Designing a nanobody against ribosome hibernation promoting factor

The target is ribosome hibernation promoting factor from the PVC group of bacteria: MQINVTGRHVDITDAIRDHIHGKVQHAFADFPKTENVHVVLDLEKHRHFAEIQVQGAQHARIEGKAESDDMYTSIDEAIERAEKQLRRLRDKRRSRHPEGLGEMEAHGE

The starting binder is a nanobody: DVQLQESGGGLVQAGGSLRLSCAASGSISDLYTIGWWRQAPGKEREFVARITSGGRTYLADSVKGRFTISIDSAENTLALQMNRLKPEDTAVYYCFAYSGSDYWGQGTQVTVSS

Modelled complex:
Amino acid sequence: MQINVTGRHVDITDAIRDHIHGKVQHAFADFPKTENVHVVLDLEKHRHFAEIQVQGAQHARIEGKAESDDMYTSIDEAIERAEKQLRRLRDKRRSRHPEGLGEMEAHGE
Amino acid sequence: DVQLQESGGGLVQAGGSLRLSCAASGSISDLYTIGWWRQAPGKEREFVARITSGGRTYLADSVKGRFTISIDSAENTLALQMNRLKPEDTAVYYCFAYSGSDYWGQGTQVTVSS
């Protein structure tokens, strides 16, 4: 799993980078087919934006977005929202294919 | 620029308590985030607790129920109350502030013996 972090109007500090790496590895531990995670951060006055883009060989691109007064909270919530989408897609696939085969990974919600 | 100075570290027995303090050179209310991170020997630095500008607090799962983070506005200091300490809490504890840039204290050693 490859993790990339981009800032639009904010420097990506070492503390932010470390937080993202730890949170992403933990959140997607149950999704081993995840190949790329791209985190985009932005800052406008007191508004802290985080977007996470999750890509794997077995599903469509998943996005999680969040905004708050704290960059760490925005990161956490964006990751949680992306993880929730992956979990929903996995559960929908299991409901559609009770045998648990990995036939379908991700498509429109 | 914000300068941060930790105090209160030391050696404590397992099950004991310790209170860390961090003095800031500027008003804490002007920061987006202030909190505590720690680094054990041979491990990556990890989040412990933070307070946001909105007054919300967040704690790492490993310390919830044992640690409390607070700000003393009159003294312009950040505190971390650590109760029921375990050997795995042994680390250098860093005061940390974020306001578009990172600001770190020098770190204070906490050692928990069994």

The site includes the target's helical residues A15, I16, Y72, T73 and D76, strand residue H48, and loops bearing T13, H46 and the acidic pair D69 and D70. Numbering runs sequentially along each chain, with no antibody scheme. Each mutant changes the best binder so far, called the reference. All structures and effects on binding come from computation, not experiment.

1. What does T52→D/S53→M/D102→G do, given that binder T52 rests on target D70, binder S53 grazes target D69, and binder D102 hydrogen-bonds to the target's T13 and A15 backbone? It is predicted to impair binding. No reliable pose emerges. Adding an acid near acidic residues and removing a hydrogen-bonding side chain could both contribute.

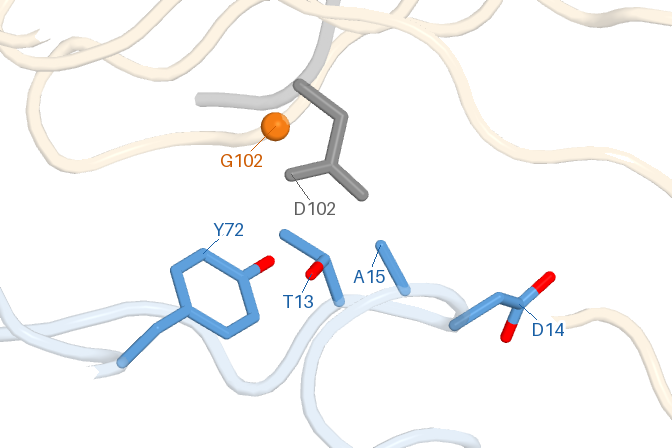
Binder D102→G near target T13, D14, A15 and Y72, with the old side chain gray, the new one orange and target residues blue. In every panel, a dashed line is a polar contact in that particular model; only those that persist from model to model count as bonds in the text.

2. Binder Y98, in CDR3, lies against target I16 and Y72, so how does Y98→E fare? The prediction is impaired binding. The new contacts are uncertain, but a charged carboxylate probably suits this largely nonpolar patch less than an aromatic ring does.

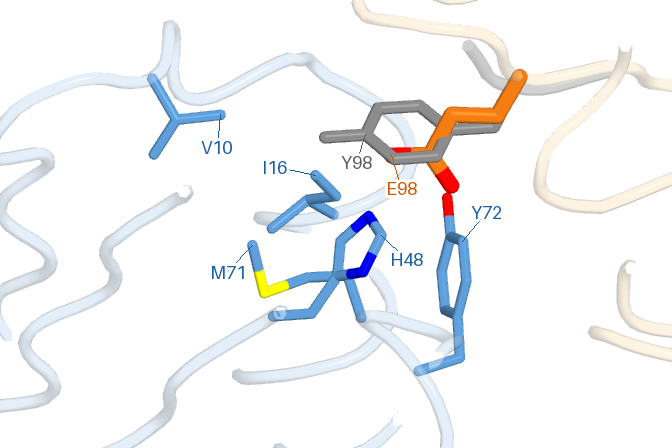
Y98→E overlaid on the reference pose, near target I16, M71 and Y72.

3. What about Y32→F/G54→S/Y98→D? Binder Y32 touches target H46 and H48 and hydrogen-bonds to the target's K45 backbone, binder G54 bonds through its backbone to target D69, and binder Y98 covers target I16 and Y72. Together these changes are predicted to impair binding. The pose is unresolved; another acid at position 98 is a plausible cause, though not an isolated one.

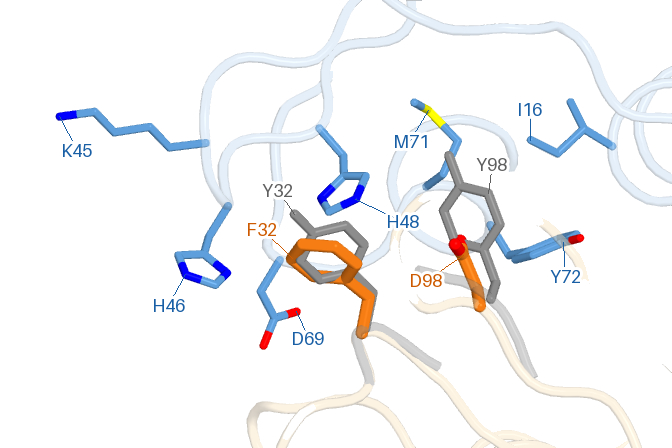
Y32→F/Y98→D overlaid on the reference pose, near target I16, K45, H48 and Y72.

4. How does D102→T fare, replacing the aspartate that bonds to the target's T13 and A15 backbone? It is expected to impair binding. The model cannot place this mutant reliably. Threonine's lone hydroxyl may be a poor substitute for a carboxylate, which readily accepts hydrogen bonds from backbone amides at the start of a helix.

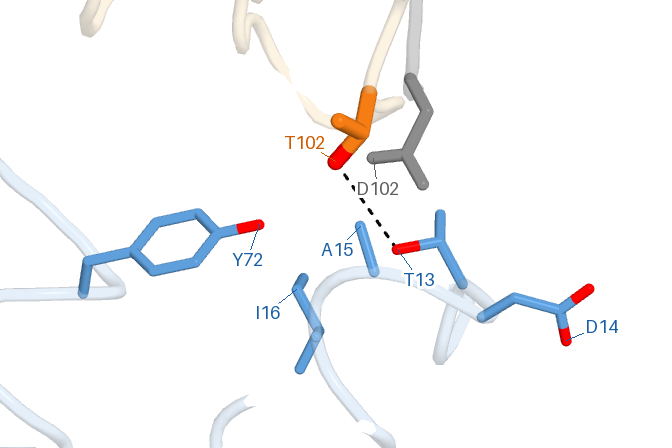
D102→T beside target T13, D14 and A15.

5. Does Y98→I, which is nonpolar, suit the tyrosine's place against target I16 and Y72? It too is predicted to impair binding. Its contacts cannot be trusted, but the result suggests that hydrophobicity is not enough, and that the ring's reach or flat shape matters.

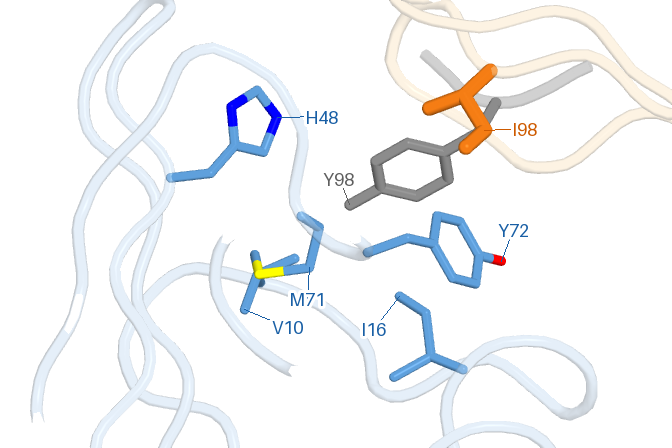
Y98→I overlaid on the reference pose, near target V10, I16 and Y72.

6. What follows from T52→S, which trims a methyl group from the CDR2 residue resting on target D70? This change is predicted to improve binding, and the mutant becomes the reference. Serine touches the same residue, so the contacts do not explain the gain. A smaller side chain may simply fit more easily.

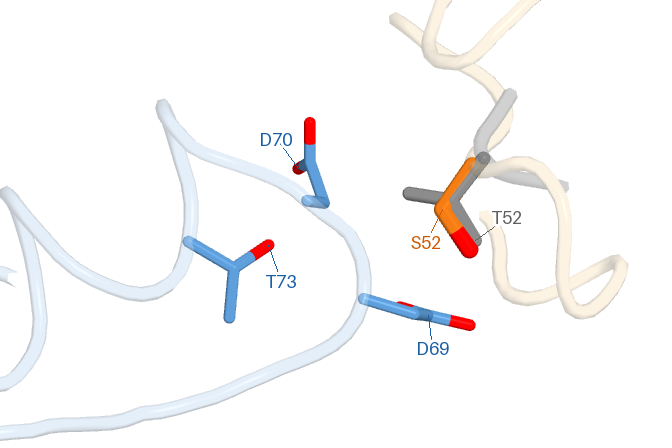
T52→S beside target D69, D70 and T73.

7. What does T33→S/S53→Q/D102→P do? Binder T33 hydrogen-bonds to target D70, binder S53 skims target D69, and binder D102 holds target T13 and A15. The combination is predicted to impair binding greatly. No dependable structure results. Proline cannot make aspartate's side-chain bonds and may distort CDR3, but the other changes could share the blame.

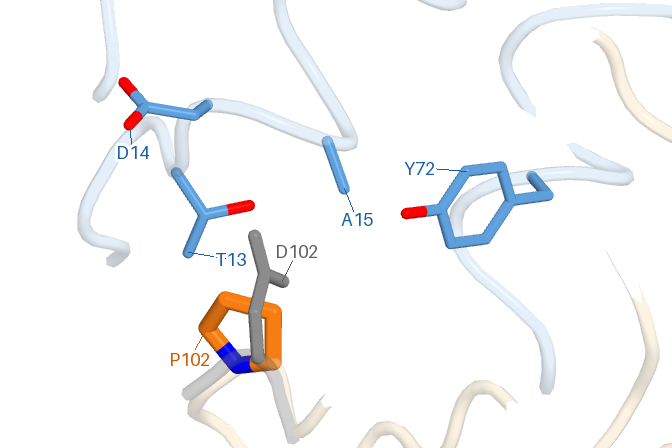
D102→P overlaid on the reference pose, near target T13, D14 and A15.

8. Binder S53 only brushes target D69, so what happens with S53→R? Binding is predicted to be impaired. With the pose uncertain, there are no contacts to explain why, but placing a positive charge near an acid evidently guarantees nothing.

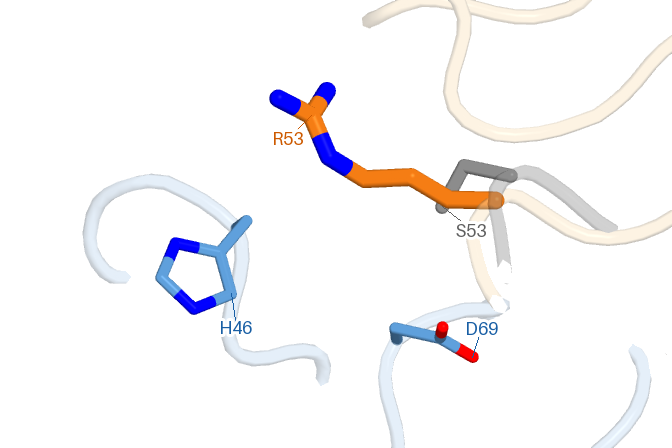
S53→R beside target H46 and D69.

9. How does Y32→W/S52→W/Y58→P fare, when the old residues lean on target H48, D70 and T73, respectively? It is predicted to impair binding severely. The binder's placement is unclear. Tryptophan could crowd position 52 and proline could disturb the backbone at 58, although no single change can be judged from this mutant.

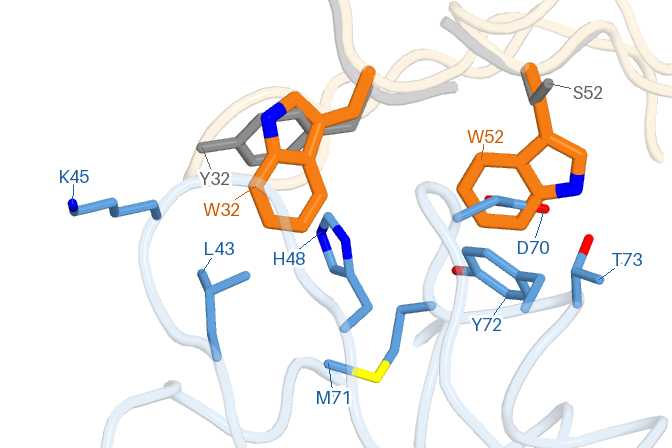
Y32→W/S52→W overlaid on the reference pose, near target L43, H48, D70 and T73.

10. What comes of F96→Y, adding a hydroxyl to the CDR3 ring that sits against target A15 and Y72? It is predicted to improve binding greatly and joins T52→S in the reference. The ring keeps both partners and gains a hydrogen bond to target Y72, a likely source of the benefit. Elsewhere, binder Y32 reaches target L43 and binder D102 bonds to the target's D14 backbone, while binder Y98 loses touch with target Y72.

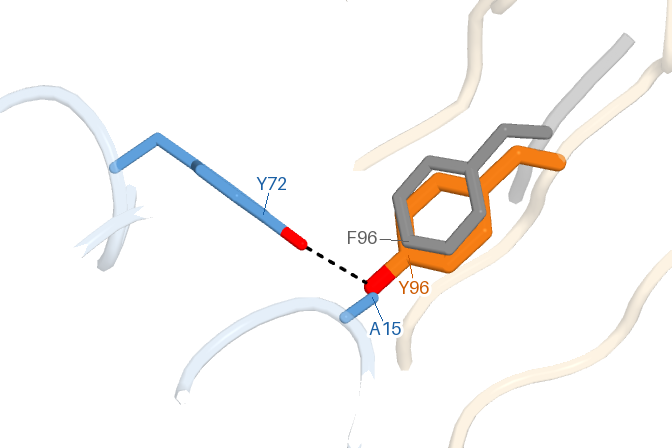
F96→Y beside target A15 and Y72.

11. With binder Y98 now resting on target I16, what does Y98→M do? The model predicts strongly impaired binding. Methionine hardly reaches that isoleucine, and binder Y32 slips away from target H46. A flexible chain probably fills this space less well than a broad ring.

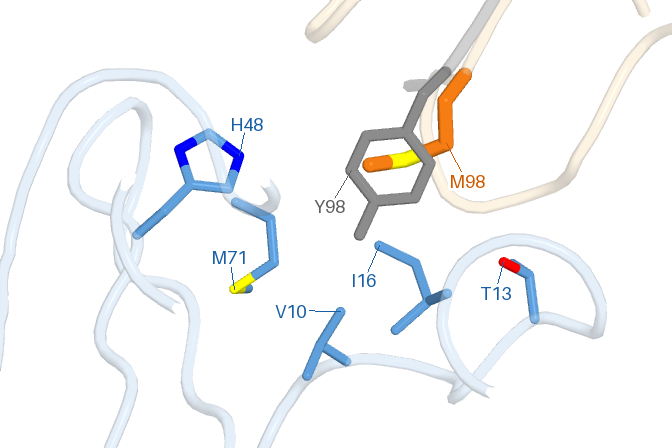
Y98→M among target V10, I16, H48 and M71.

12. How does S53→R fare in the current reference, where the serine hydrogen-bonds to the backbone of target D69? Predicted binding is about the same, and the reference stays. Arginine only grazes target H46 and D69, and binder Y32 loses its contact with target H46. The contrast with mutant 8 suggests that a change's effect depends on the surrounding sequence.

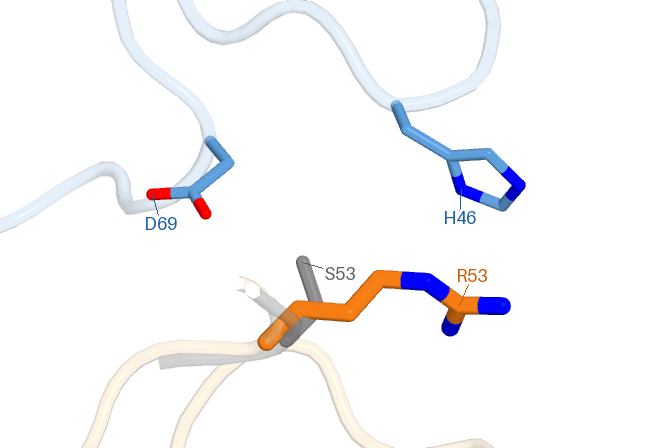
S53→R near target H46 and D69.

13. What about S101→D, at a CDR3 position in faint contact with target T13? It leaves predicted binding essentially unchanged and is not kept. Aspartate makes equally little contact, so this position probably lies at the fringe of the interface.

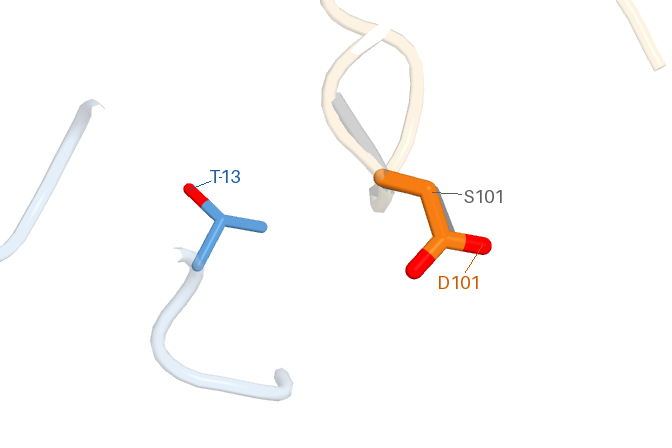
S101→D beside target T13.

14. What does S52→R/S53→R/Y98→W do? Both serines hydrogen-bond to target D69, binder S52 also touches target D70, and binder Y98 meets target I16. The mutant is predicted to impair binding. Yet binder R52 forms a salt bridge with target D69, binder R53 lies against that same residue, and binder W98 spreads across target V10, I16, H48 and M71. Binder G54 and Y58 lose their contacts with target D69 and T73, respectively, so the added bulk may displace CDR2 at a cost that outweighs the gains.

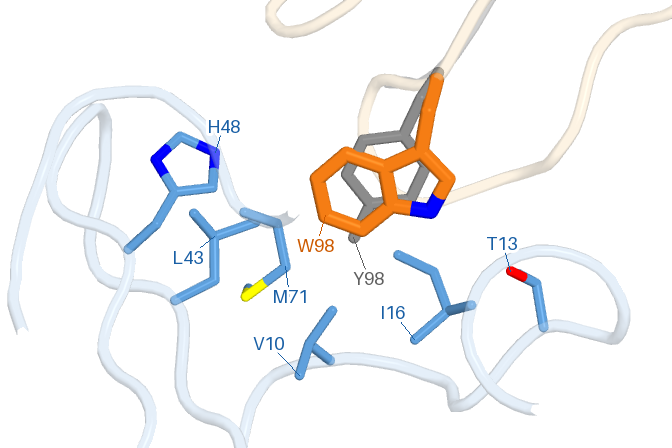
Y98→W among target V10, I16, H48 and M71.

15. Binder Y32 lies against target L43, H46 and H48 and bonds to the target's K45 backbone, so how does Y32→N fare? It is predicted to impair binding sharply. Asparagine hydrogen-bonds to the target's H48 and D69 backbone but gives up the other partners. Binder Y58 also loses its packing against target T73, and binder D102 its bond to target D14. The new polar bonds apparently cannot replace a large ring.

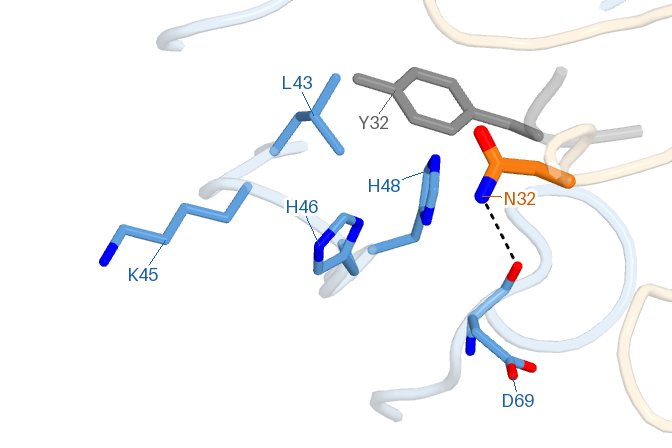
Y32→N near target L43, K45, H46, H48 and D69.

16. What follows from Y32→V/S52→T/Y96→F? These replace the ring against target L43, H46 and H48, the serine against target D69 and D70, and the tyrosine bonded to target Y72. A large impairment of binding is predicted. No trustworthy pose is available, but undoing both retained changes while removing the ring at position 32 probably compounds the losses.

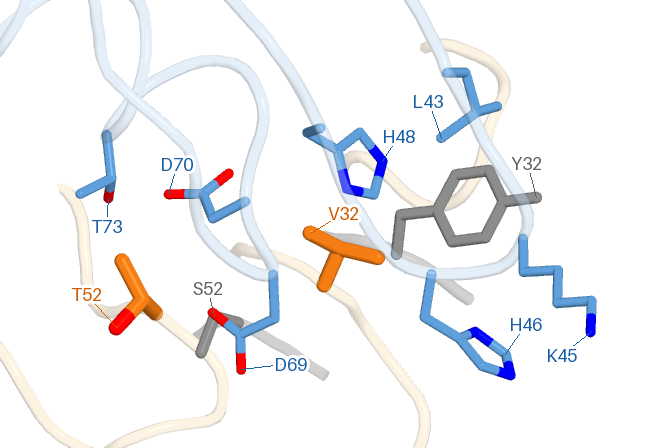
Y32→V/S52→T near target L43, H48, D69 and D70.

17. How does Y32→W/S53→M/S101→D fare? Binder Y32 contacts target L43, K45, H46 and H48, binder S53 bonds to the target's D69 backbone, and binder S101 skims target T13. This mutant is predicted to improve binding and becomes the reference. Binder W32 covers target L43 and H48, binder M53 takes up target H46, and binder Y98 regains target Y72, while binder D101 stays peripheral. Packing shared between tryptophan and methionine may outweigh the lost backbone bonds, though neither change is tested alone.

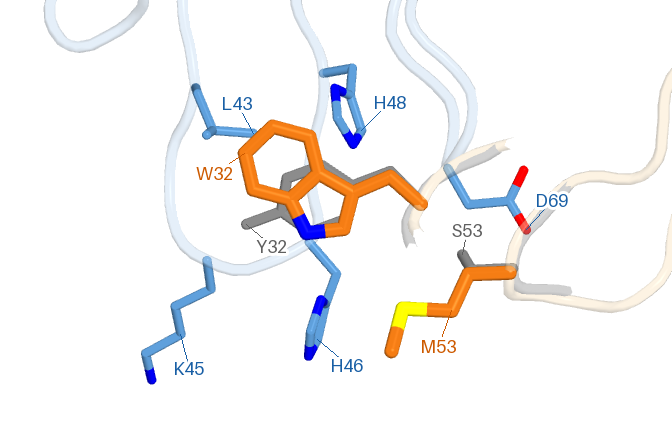
Y32→W/S53→M near target L43, H46 and H48.

The best design overall is mutant 17, which carries Y32→W/T52→S/S53→M/F96→Y/S101→D, has a confidently modelled interface and is predicted to bind far better than the start: DVQLQESGGGLVQAGGSLRLSCAASGSISDLWTIGWWRQAPGKEREFVARISMGGRTYLADSVKGRFTISIDSAENTLALQMNRLKPEDTAVYYCYAYSGDDYWGQGTQVTVSS

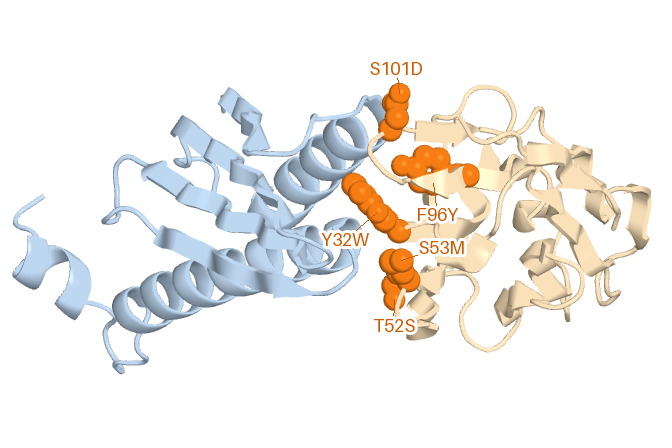
The whole final complex, with the target pale blue, the binder pale orange and side chains that differ from the start as orange spheres.

The predictions favor aromatic side chains at three binder positions. Tyrosine at 96 touches target A15 and hydrogen-bonds to target Y72, giving the largest gain from a single change. Tyrosine at 98 covers target I16, M71 and Y72. A large ring at 32 covers target L43 and H48, with the best result coming from tryptophan accompanied by methionine at 53.

Around these rings, the predictions favor aspartate at binder position 102 for the target's T13 and the backbone of D14 and A15, and a small serine at binder position 52 beside target D69 and D70. Binder T33, G54 and Y58 add hydrogen bonds to target D70, D69 and T73, respectively. Binder R50, never varied, forms salt bridges with target D70 and D76. Binder position 101 appears to accept either serine or aspartate.

The predictions argue against acidic or aliphatic replacements for binder Y98, a small side chain at 32, and loss of the carboxylate at 102. Mutants with bulky residues at 52 or prolines at the interface also fare poorly, though these appear only in combinations, and extra arginines near the target's acidic loop bring no predicted benefit.